A methionine on a helix, just past a cysteine and a proline, lay at the heart of the site on this target, a UPF0033 domain-containing protein from Pasteurellaceae. The binder was a nanobody. All structures and outcomes described here were computed by a model, and none was measured.

Target: MQHQLDLTQYICPMPVLLTKQALENLPQGHQLIILVNYTSAVKDFELLCKKYNYQLISVESKPDYQKLLIKK

Starting nanobody: QVQLQESGGGLVQAGGSLRLSCAASGRTFSINVMGWFRQAPGKEREFVAAIFIKDGETNYADSVKGRFTISRDNAKNTVYLQMNSLKPEDTAVYYCAAFEIRLYGPGKQYWGQGTQVTVSS

Numbering runs sequentially along each chain, without an antibody scheme. At the start, nanobody residues V33, F37 and F99 surrounded that methionine, M14. Each round made one change to the nanobody's working design, the best so far, and was compared with it.

The first round tried E57→F in CDR2, where the glutamate formed a salt bridge with target K20 but lay near the like-charged E24. The result was a poorer predicted binder and was dropped. The ring only grazed K20 and Q21, so losing the salt bridge probably outweighed any relief from repulsion.

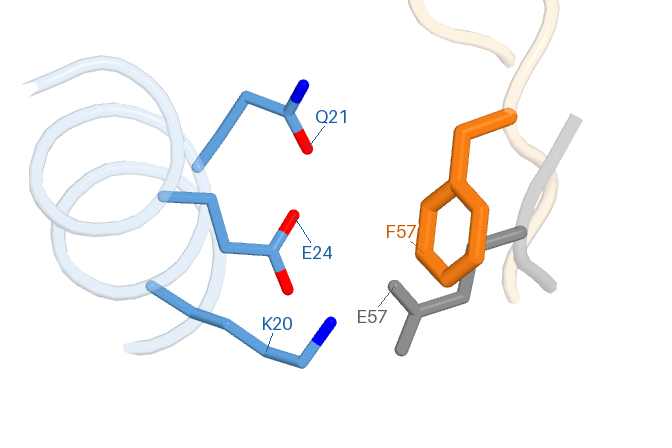
E57→F near target K20, Q21 and E24, with the old side chain gray, the new one orange and target residues blue. Throughout, dashed lines are the polar contacts of just the one model drawn; only those that persist from model to model count as bonds in the text.

In CDR3, I101→L replaced a side chain resting on target L5 and L18. Predicted binding hardly moved, and isoleucine stayed. Leucine met the same two residues, suggesting that either shape suited this greasy patch.

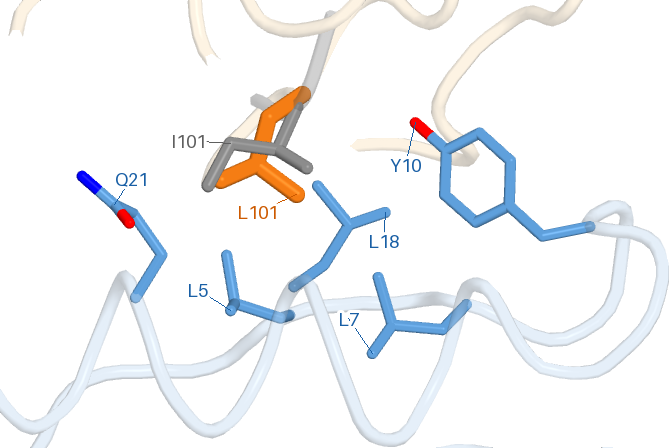
I101→L with target L5, L7, Y10, L18 and Q21.

Y104→F removed the hydroxyl from a CDR3 tyrosine that hydrogen-bonded to the backbone of target Q2, lay against H3 and Q4, and paired backbone to backbone with Q4. This made neither a better nor a poorer predicted binder and was not kept. Phenylalanine had no lasting contact, but nanobody P106 and G107 picked up target D6, which may have compensated.

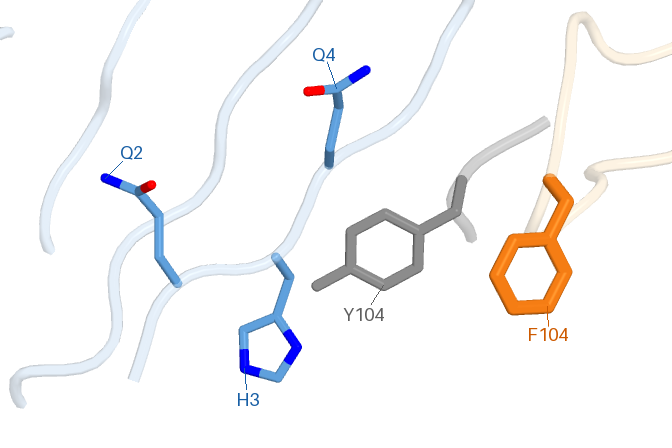
Y104→F beside target Q2, H3 and Q4.

Next came N32→D in CDR1, where asparagine only brushed target Q21. A better predicted binder emerged and became the working design. Aspartate settled against Q21, while nanobody F99 reached L18 and I101 reached Q21 and A22, although two contacts with the target's Y10–I11 loop were lost. The gain may have come from closer seating on the helix, as no salt bridge appeared.

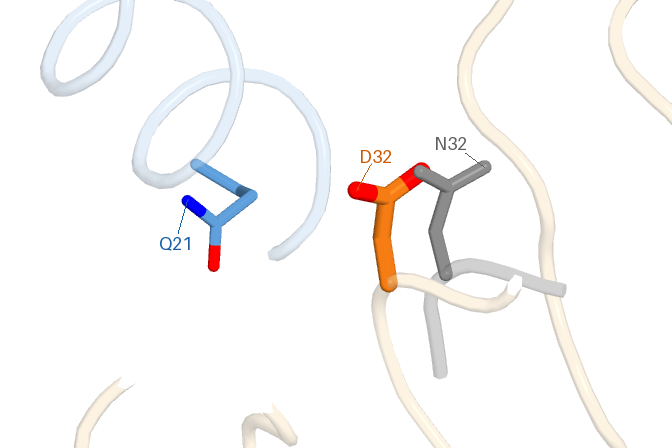
N32→D next to target Q21.

I101→R put a long, positive side chain where isoleucine now touched target L18, Q21 and A22. It was set aside as a poorer predicted binder. Arginine touched only L5, the nanobody shifted, and its V33 and F99 lost L18. The largely nonpolar patch probably accommodated a charge badly.

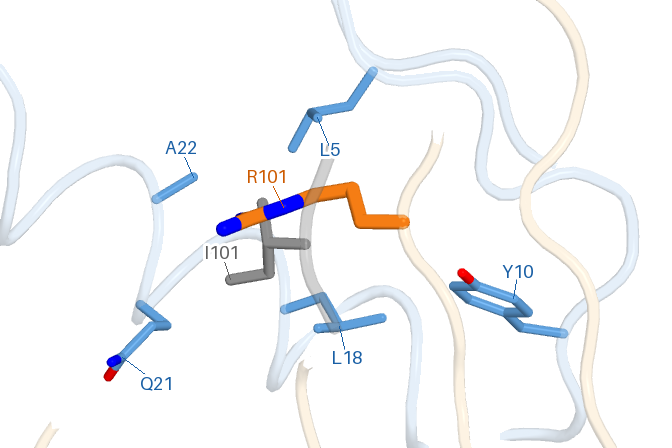
I101→R among target L5, Y10, L18, Q21 and A22.

Y104→N shortened the residue lying along target Q2, H3 and Q4. This gave a better predicted binder and was carried forward. Asparagine kept the backbone pairing with Q4 and made another hydrogen bond to that residue's backbone. A short polar group seemed to suit the strand's edge better than a ring.

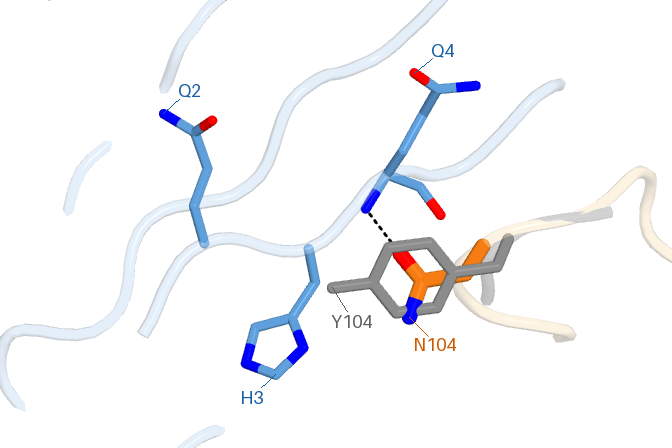
Y104→N along target Q2, H3 and Q4.

Its neighbor leaned on target H3 and L5 before the change L103→N. The variant, a poorer predicted binder, was discarded. Asparagine merely skimmed Q4 and the nanobody moved on the target, likely because an amide could not replace leucine's hydrophobic contact.

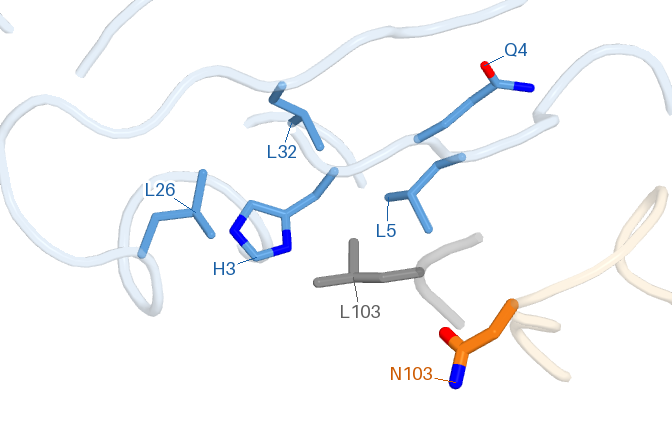
L103→N with target H3, Q4, L5, L26 and L32.

V33→I added one carbon to a CDR1 residue touching target M14 and L18. The working design took on this change, which made it a better predicted binder. Isoleucine held both contacts and reached L17 too, apparently covering the helix's hydrophobic face more fully, though nanobody F99 gave up L18.

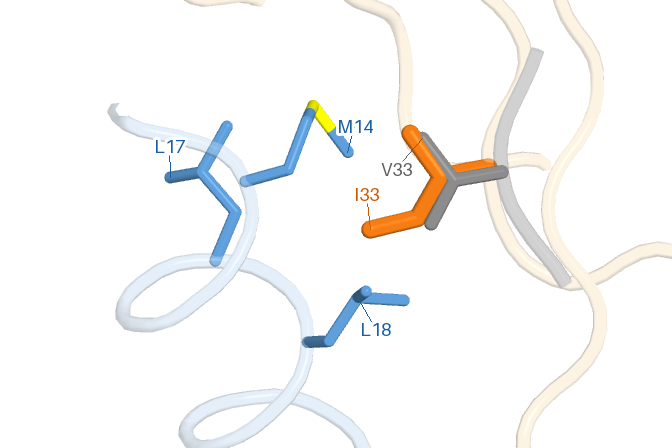
V33→I against target M14, L17 and L18.

I101→V took a carbon from the side chain on target L18, Q21 and A22. The predicted binder was about as good as before, so I101 remained. Valine lost L18 but kept the other two, a loss perhaps tolerable because nanobody I33 also covered L18.

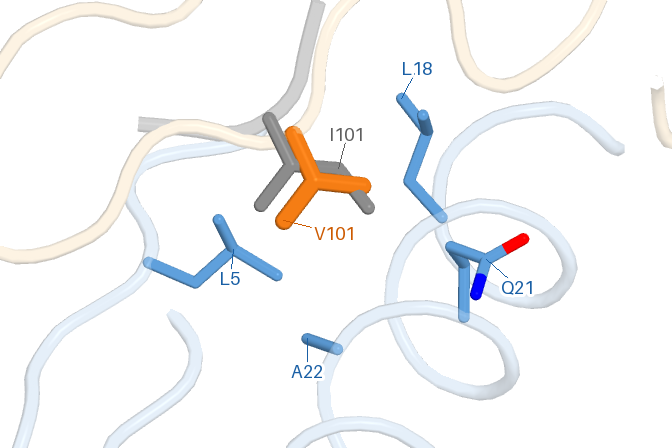
I101→V near target L5, L18, Q21 and A22.

G105→E placed an acid at a CDR3 position that scarcely reached target D6. It made no real difference to predicted binding and was left out. Glutamate found no steady partner and presumably faced solvent.

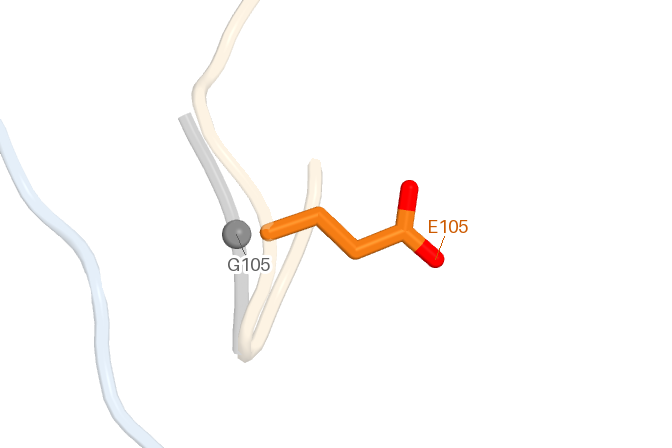
G105→E, with no target residue close enough to be drawn.

L103→M swapped the leucine on target H3 and L5 for a longer, flexible side chain. The two were comparable predicted binders, and leucine was retained. Methionine lay on A22, L26 and L32 instead, seemingly trading one hydrophobic foothold for another.

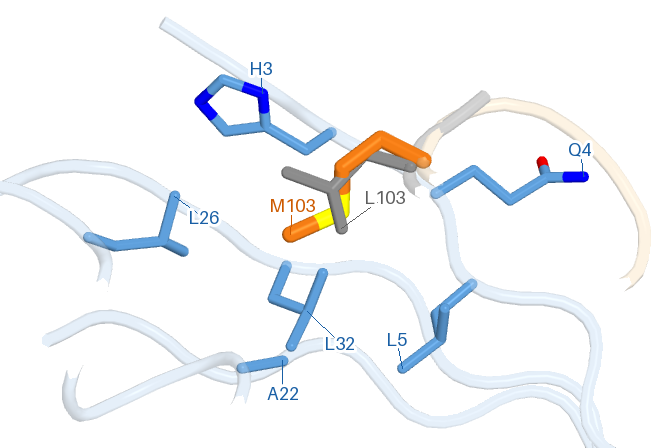
L103→M among target H3, Q4, L5, A22, L26 and L32.

With I33→A, the residue spanning target M14, L17 and L18 was cut to a methyl group. A poorer predicted binder resulted, and I33 stayed. Alanine made no stable contact, and nanobody I101 lost A22. Together with the valine comparison, this suggested that the position needed enough bulk to reach the helix.

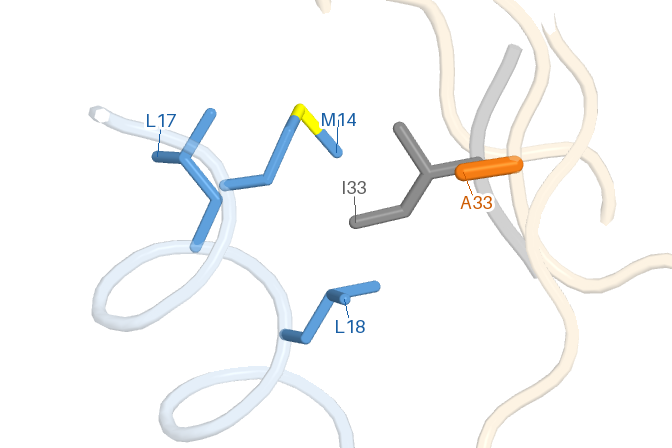
I33→A facing target M14, L17 and L18.

F99→A removed a CDR3 ring that sat against target Y10 and M14. This was a far poorer predicted binder and went no further. Alanine touched Y10 and L18 but not M14, and framework R45 lost target I11. Removing the ring probably left a gap in the middle of the interface.

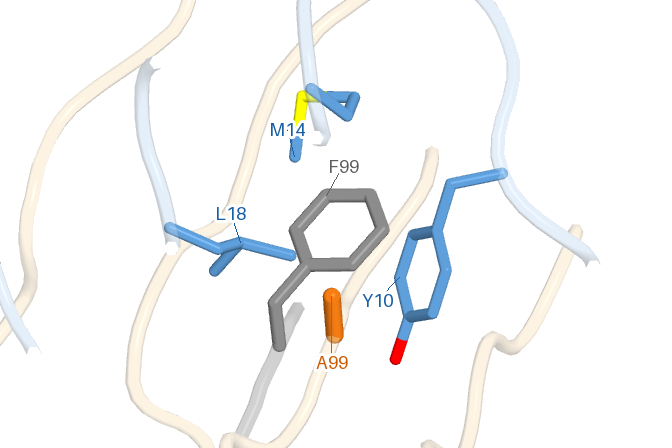
F99→A with target Y10, M14 and L18.

I101→D brought a negative charge to the spot bordered by target L18, Q21 and A22. It produced a much poorer predicted binder and was not adopted. Aspartate lay against L5 and L18, where shedding water from a carboxylate was likely costly. A new hydrogen bond from nanobody K54 to target N25 did not make up for it.

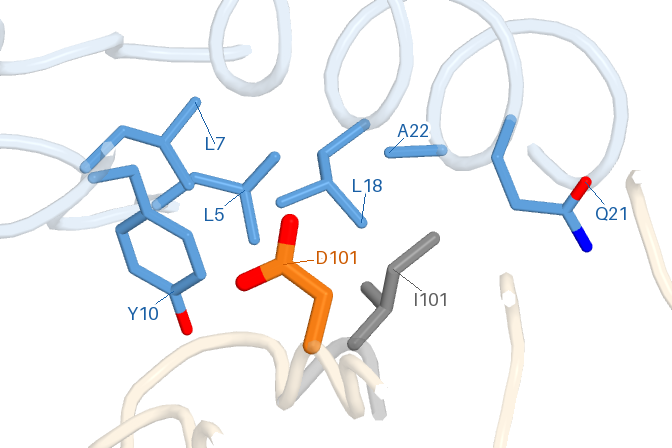
I101→D among target L5, L7, Y10, L18, Q21 and A22.

N104→D turned the amide bonded to the backbone of target Q4 into an acid. Predicted binding was essentially unchanged, and the working design kept asparagine. Aspartate preserved both hydrogen bonds, suggesting that a short acceptor served here with or without a charge.

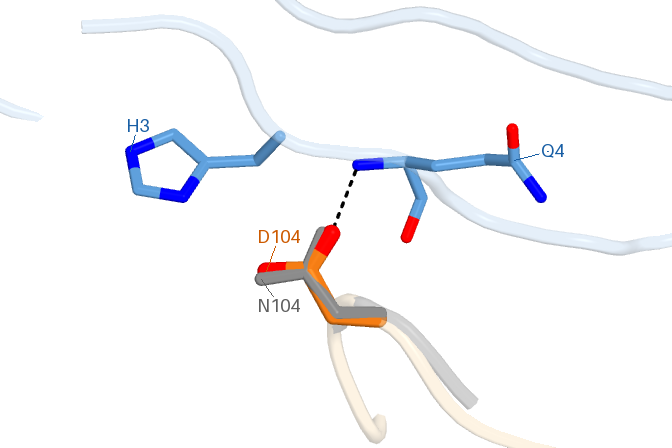
N104→D beside target H3 and Q4.

I101→L was tried again, now with isoleucine on target L18, Q21 and A22. It came out an equivalent predicted binder and was not taken up. Leucine kept those contacts and added L5, so the exact nonpolar shape appeared to matter little.

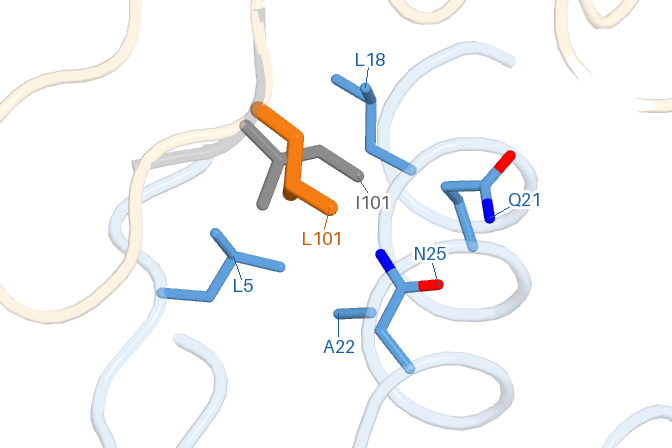
I101→L with target L5, L18, Q21, A22 and N25.

The best design overall carried N32→D, V33→I and Y104→N. It was a far better predicted binder than the starting nanobody, with a confidently modelled interface.

Final nanobody: QVQLQESGGGLVQAGGSLRLSCAASGRTFSIDIMGWFRQAPGKEREFVAAIFIKDGETNYADSVKGRFTISRDNAKNTVYLQMNSLKPEDTAVYYCAAFEIRLNGPGKQYWGQGTQVTVSS

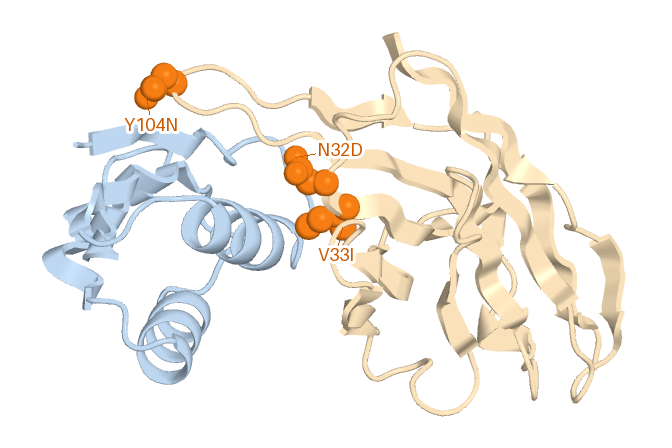
The final complex, with the target pale blue, the nanobody pale orange and the side chains that differ from the start as orange spheres.

The predictions favored hydrophobic cover for the target's M14, L17 and L18, with isoleucine at nanobody position 33 and the phenylalanine ring at 99, which also met Y10. Position 101 was best left aliphatic, as isoleucine, leucine or valine, and 103 took leucine or methionine. Framework F37, R45, F47 and W111 lay over the target's I11–M14 stretch, but were never varied.

Around that core, the predictions favored a short hydrogen-bonding residue, asparagine or aspartate, at 104 against the backbone of target Q4, aspartate at 32 near Q21, and glutamate at 57 paired with K20. They argued against a charge of either sign at 101, a polar amide at 103, a ring in place of the salt bridge at 57, and shrinking 33 or 99 to alanine.